The starting design is a 67-residue helical minibinder, modelled against a Chloroflexota protein containing an NADH:ubiquinone oxidoreductase 30 kDa subunit domain. Structures and binding verdicts here all come from computation, not experiment.

Target sequence: MTTERNLLHAQSILGDLTTDWSQPAPDRYDAFVQPDNLVAVVTTLHQDRWGYLAAITGLDKGPEVGEFEVLYHFCADAAVLTLRVIIDRADPVMPSICGVMLYASPYERETGEMLGITFAGTPDDAWLFLPDDWQSEVFPLRKDAVLNGNGGGDA

Starting design: SDEEIKSYYERQVALINALHELRKKVQRGGFSLEDALELAKGMDASHKTLIKIHYEILLEQLKINNS

The binder's third helix lies across the target's strands, running from target A78 and V80, past H73 and T57, to K61 and K143. Its first helix lies alongside, meeting target Y52, A54, Y107 and E110. This design is the first running best.

## Round 1: position 50

Keep or toss L to Q at binder position 50? Toss; predicted binding worsens sharply. Binder L50, in the third helix, rests against target A54 and H73, whereas the glutamine variant has no reliable pose. A polar amide probably suits this sheltered spot poorly.

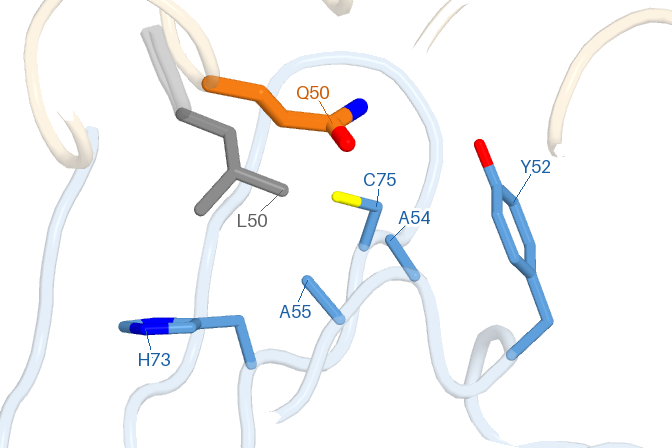
L to Q at position 50, overlaid on the earlier pose near target A54 and H73, with the old side chain gray, the new one orange and target residues blue. In every panel, a dashed line is a polar contact in that particular model; a bond that most other predictions lack is treated as absent in the text.

## Round 2: position 65

Does N to D at binder position 65 compromise binding? It doesn't; it strengthens predicted binding, and this becomes the running best. Binder N65, at the end of the third helix, touches target K143, while D65 has no lasting contact. Binder I57 gains target L71, but binder R23 loses its salt bridge to target E110. A negative charge near the lysine may help, though the contacts do not settle the cause.

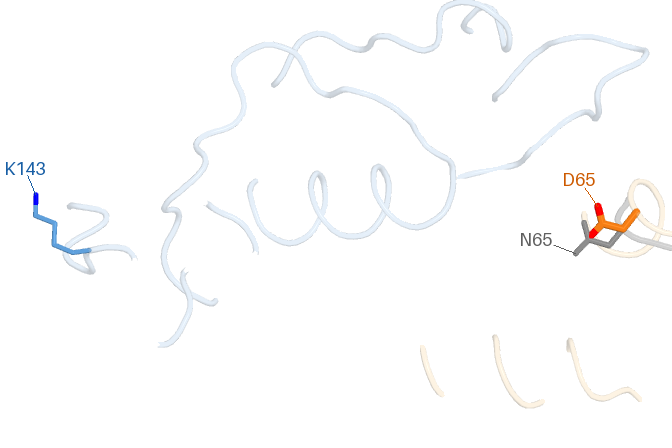
N to D at position 65, with target K143.

## Round 3: positions 7 and 49

Do S to E at binder position 7 and T to Q at position 49 reduce affinity? Yes, predicted affinity seems to fall steeply. Binder S7, in the first helix, has no regular partner, while T49, in the third, sits against target R28 and V80. The variant cannot be placed with confidence, and this round cannot separate the two changes.

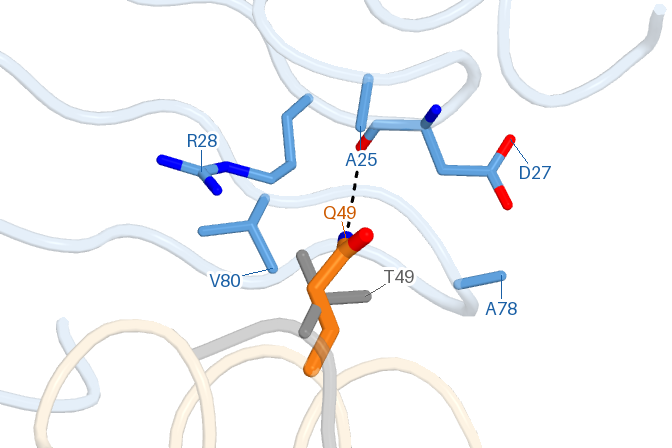
T to Q at position 49, near target D27, R28 and V80.

## Round 4: position 42

What does G to N at binder position 42 do to affinity? It reduces computed affinity greatly. Neither residue holds a contact with the target, so the interface offers no explanation. Glycine may allow this loop a shape that positions the third helix.

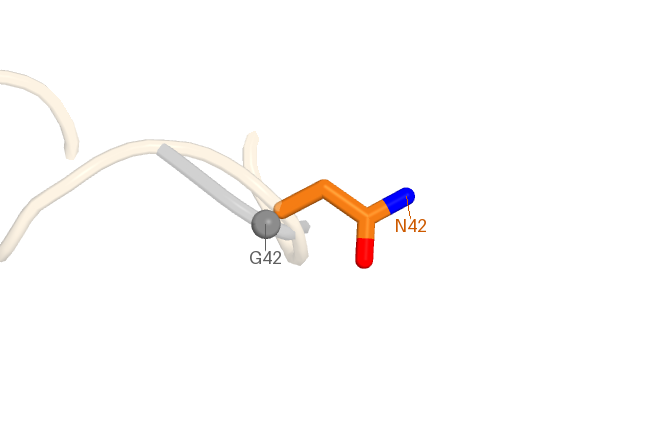
G to N at position 42, with the old binder overlaid on the new pose and no target residue close enough to show.

## Round 5: positions 19 and 46

What do L to F at binder position 19 and S to A at position 46 do to the interaction? They loosen it considerably in the model. In the first helix, L19 grazes target A55, while F19 presses against A55 and T57. In the third, S46 touches target C75 and A78 and hydrogen-bonds to the D77 backbone; A46, lacking the hydroxyl, only brushes target Y52. The pose shifts, with binder Y8 leaving target Y52 for Y103. Either change could be responsible.

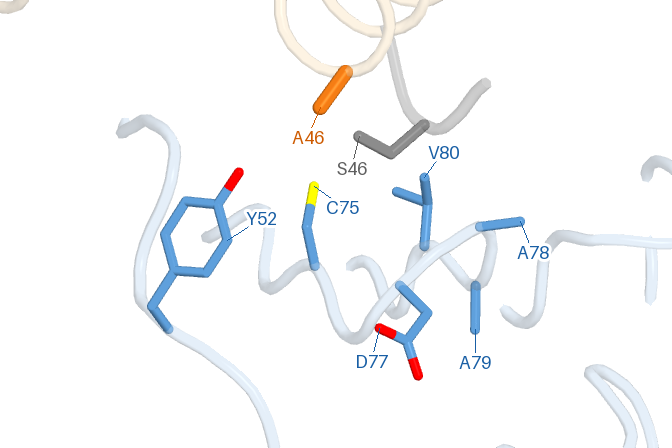
S to A at position 46, with target Y52, C75, D77 and A78.

## Round 6: position 49

Keep or toss T to Q at binder position 49 on its own? Toss; predicted binding is far worse. Threonine fits against target R28 and V80, but glutamine leaves the pose uncertain, perhaps because it is too long for the space. This change alone is enough to account for round 3.

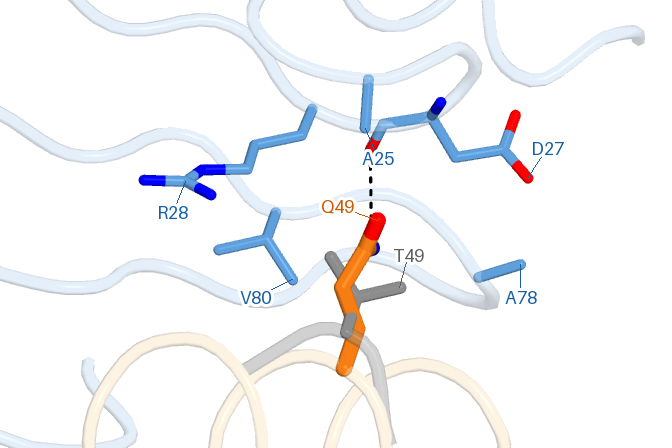
T to Q at position 49, beside target R28 and V80.

## Round 7: positions 12 and 16

Do Q to L at binder position 12 and I to A at position 16 compromise binding? They don't; predicted binding strengthens, and both join D65 in the running best. In the first helix, Q12 hydrogen-bonds to target Y107 and the A54 backbone, whereas L12 lies against target Y52. A16 gives up the contact I16 makes with Y107. Binder S67 gains a hydrogen bond to target K143, and binder H20 loses one to E110. Leucine against an aromatic ring is a plausible benefit, but neither change is tested alone.

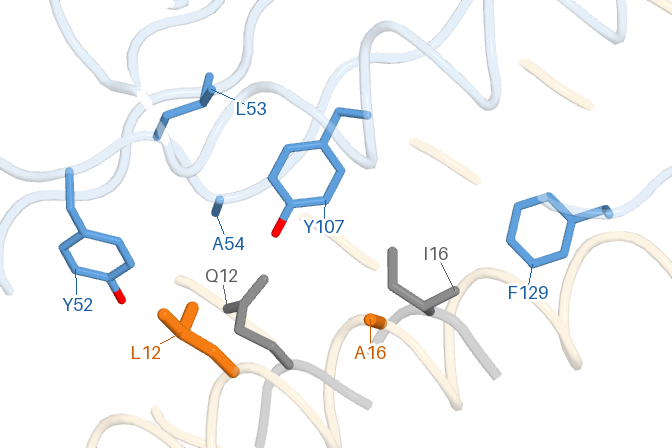
Q to L at position 12 and I to A at position 16, near target Y52, A54 and Y107.

## Round 8: positions 4 and 49

Do E to A at binder position 4 and T to Q at position 49 reduce affinity? Yes, computed affinity seems much lower. Position 4, early in the first helix, has no stable contact either way. Q49 keeps threonine's partners, target D27, R28 and V80, and adds a hydrogen bond to the D27 backbone. Farther along, however, binder Q61, I64 and S67 lose contacts with target D60, L59 and K143, respectively. The longer side chain may unseat the helix's far end.

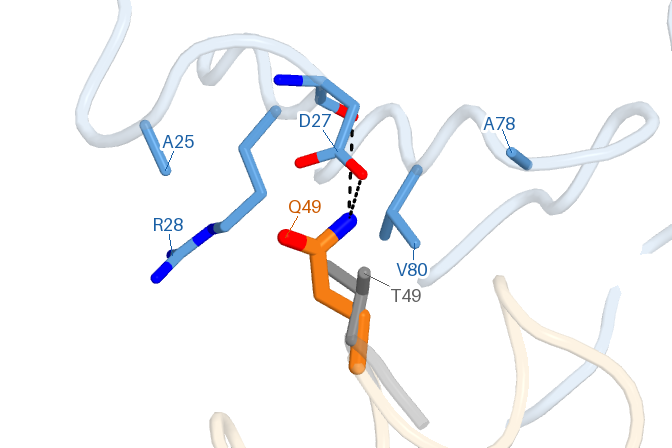
T to Q at position 49, among target D27, R28 and V80.

## Round 9: positions 19 and 47

What do L to Y at binder position 19 and H to F at position 47 do to affinity? They reduce predicted affinity heavily, and no dependable pose emerges. Tyrosine adds bulk where L19 skims target A55. Phenylalanine cannot make the hydrogen bond that H47, in the third helix, forms with target Y52. Either could matter.

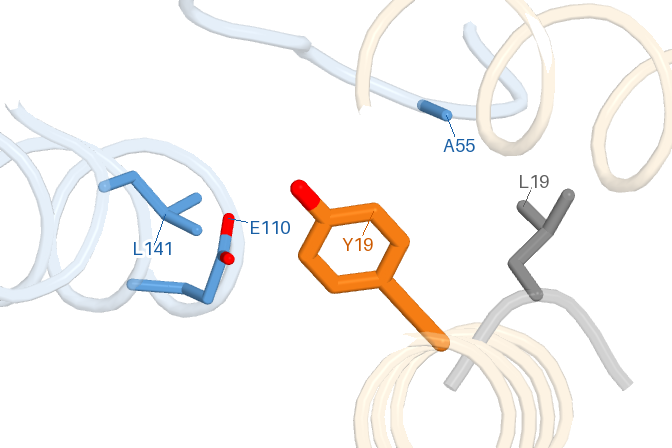
L to Y at position 19, near target A55, E110 and L141.

## Round 10: positions 19 and 49

What do L to F at binder position 19 and T to Q at position 49 do to the interaction? They loosen it in the model. F19 reaches target A55 and T57, while Q49 retains V80 but loses D27 and R28. Binder L50 moves from target A54 toward C75 and V80, and binder E56 loses its salt bridge to R28. The third helix appears to be displaced.

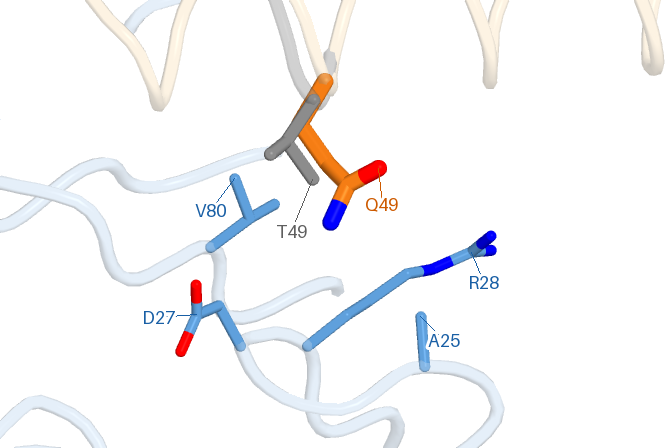
T to Q at position 49, with target D27, R28 and V80.

## Round 11: positions 12 and 19

Keep or toss L to N at binder position 12 with L to F at position 19? Toss; predicted binding worsens greatly. N12 trades leucine's contact with target Y52 for a hydrogen bond to the target L53 backbone. F19 again meets target A55 and T57, while binder L50 leaves A54 and binder I57 leaves L71. The new contacts apparently do not repay the lost nonpolar ones.

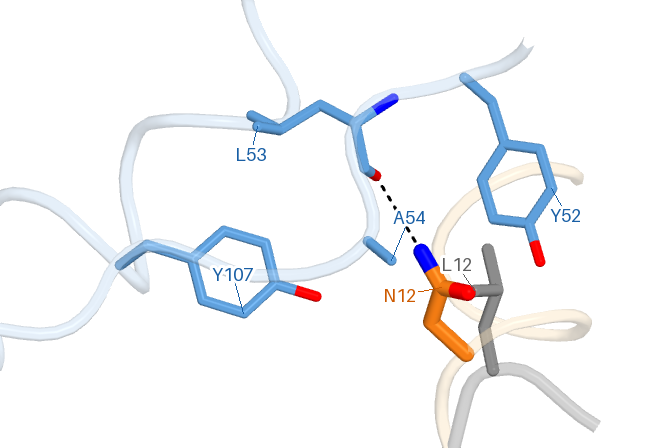
L to N at position 12, near target Y52 and L53.

## Round 12: position 49

Does T to Q at binder position 49, alone in the current running best, compromise binding? Yes, predicted binding is badly compromised. Q49 still touches target R28 and V80 but loses threonine's hydrogen bond to D27. Binder I64 and S67 also lose hydrogen bonds to target K143, again suggesting that a poor fit here is felt at the far end.

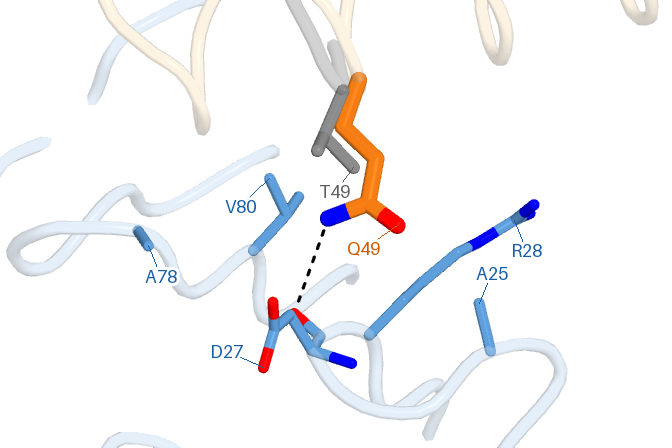
T to Q at position 49, next to target D27, R28 and V80.

## Round 13: positions 46 and 49

Do S to A at binder position 46 and T to Q at position 49 reduce affinity? Yes, modelled affinity seems to drop a long way. A46 stays against target C75 and A78 but loses the bond to the D77 backbone. Q49 keeps only target V80, and binder E56 parts from R28. Glutamine is already costly alone, so alanine's share is unknown.

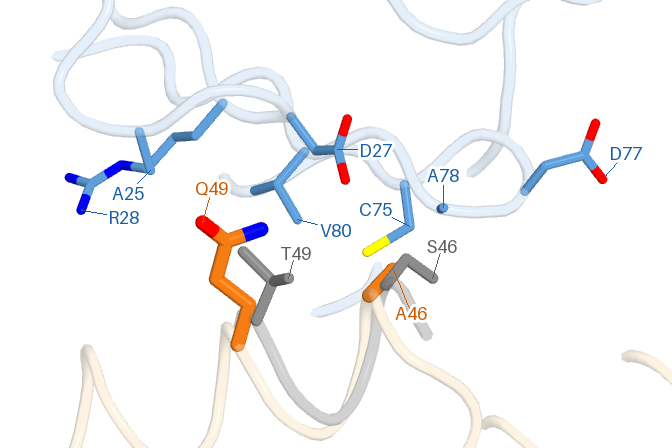
S to A at position 46 and T to Q at position 49, near target D27, R28, D77 and V80.

## Round 14: position 15

What does L to A at binder position 15 do to affinity? It reduces predicted affinity severely. L15 only lightly touches target A54, yet with alanine the pose becomes unreliable. So faint a contact hardly explains the loss; leucine may also brace the first helix within the binder.

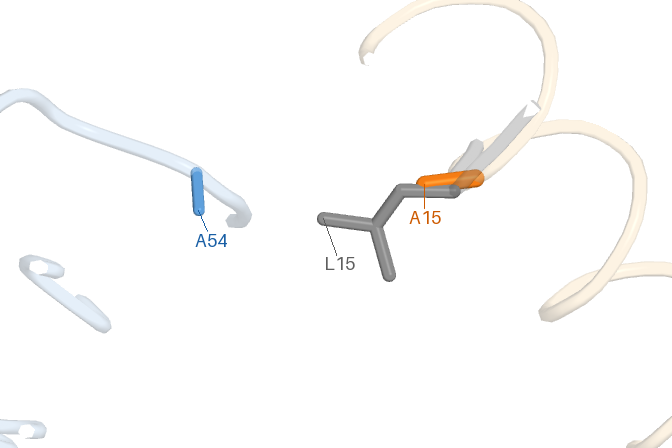
L to A at position 15, overlaid on the earlier pose beside target A54.

## Round 15: positions 8 and 67

What do Y to R at binder position 8 and S to N at position 67 do to the interaction? They loosen the modelled interaction. Y8, in the first helix, leans on target Y52, and the terminal S67 hydrogen-bonds to target K143. Neither replacement keeps a partner, and binder Q61 loses target D60. Both ends of the interface give up contacts, so the cost cannot be assigned to one change.

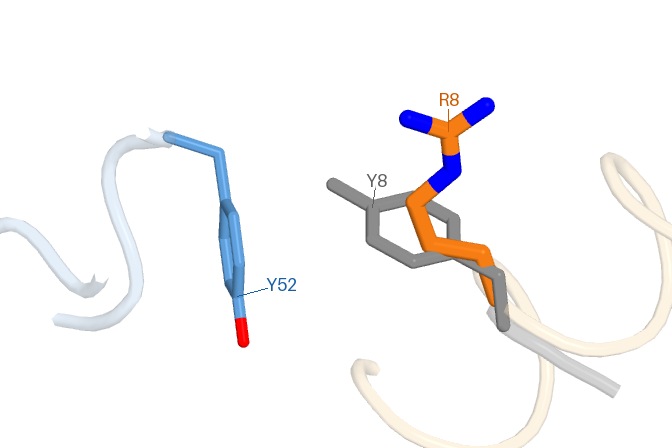
Y to R at position 8, beside target Y52.

## Round 16: position 19

Keep or toss L to F at binder position 19 on its own? Toss; predicted binding worsens. The ring contacts target A55 and T57 more fully than leucine does, but binder L50 loses A54, I53 loses V80, and E56 loses its salt bridge to R28. The same losses appear in round 10, suggesting that the extra bulk pushes the third helix out of place.

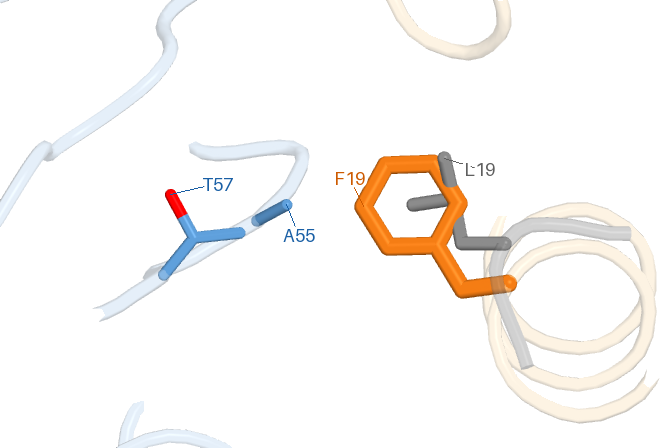
L to F at position 19, against target A55 and T57.

## Round 17: positions 50 and 60

Do L to I at binder position 50 and E to R at position 60 compromise binding? Yes, predicted binding suffers greatly. I50 keeps target H73 but exchanges A54 for C75 and V80. Farther along the third helix, E60 rests on target L59, whereas R60 just brushes K143. Binder T49 also loses its bond to target D27. Isoleucine's different branching or repulsion between arginine and lysine could be the cause.

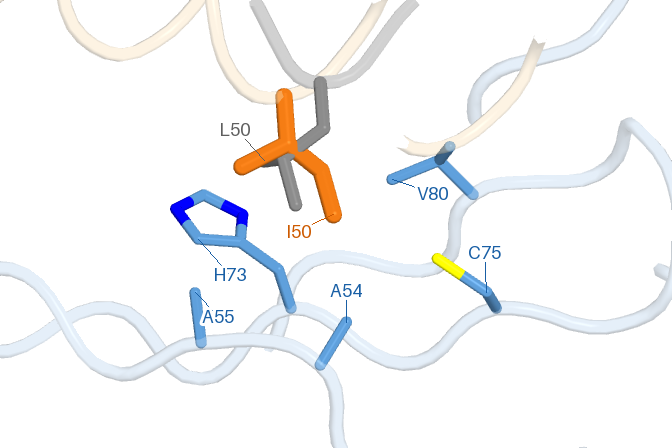
L to I at position 50, among target A54, H73, C75 and V80.

## Round 18: position 18

Does A to F at binder position 18 reduce affinity? Yes, computed affinity seems far lower. Neither side chain at this first-helix position engages the target, yet binder Q61 loses target D60 and binder I64 loses L59. The ring may disturb the binder's own fold, though the contacts cannot show this.

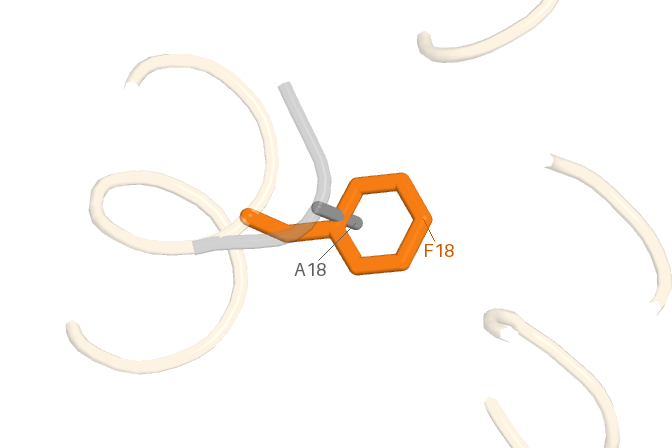
A to F at position 18, with no target residue close enough to show.

## What the predictions favor

The overall best is the round 7 design, carrying Q to L at position 12, I to A at position 16 and N to D at position 65. It has a confidently modelled interface and is predicted to bind far better than the start.

Final design: SDEEIKSYYERLVALANALHELRKKVQRGGFSLEDALELAKGMDASHKTLIKIHYEILLEQLKIDNS

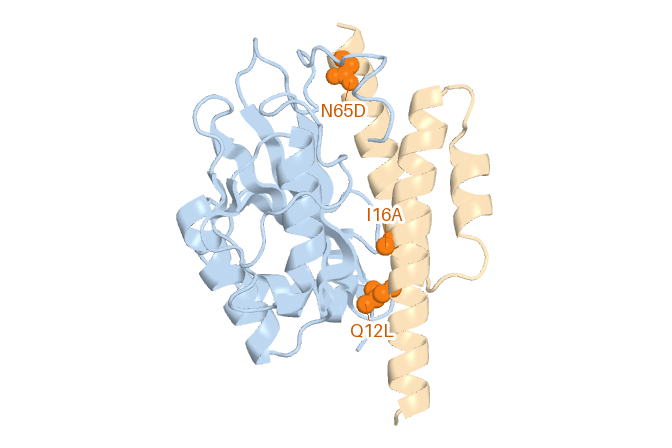
The final complex, with the target pale blue, the binder pale orange and the side chains changed from the start as orange spheres.

The predictions favor a third helix seated along the target's strands, with leucine at binder position 50 against target A54 and H73, and compact threonine at 49 beside D27, R28 and V80. Binder I53 and I57 add nonpolar contact. Binder S46, H47 and E56 supply polar links to target D77, Y52 and R28, though none is tested alone. At the far end, the favored design has aspartate at 65, with I64 and S67 hydrogen-bonding to target K143.

In the first helix, the predictions favor leucine at 15 and 19, and the best design sets Y8 and L12 against target Y52, with alanine at 16. They disfavor glutamine at binder positions 49 and 50, phenylalanine at 18 and 19, alanine at 15, and asparagine in place of the loop glycine at 42. An added local contact appears to be a poor trade when it costs the third helix its fit.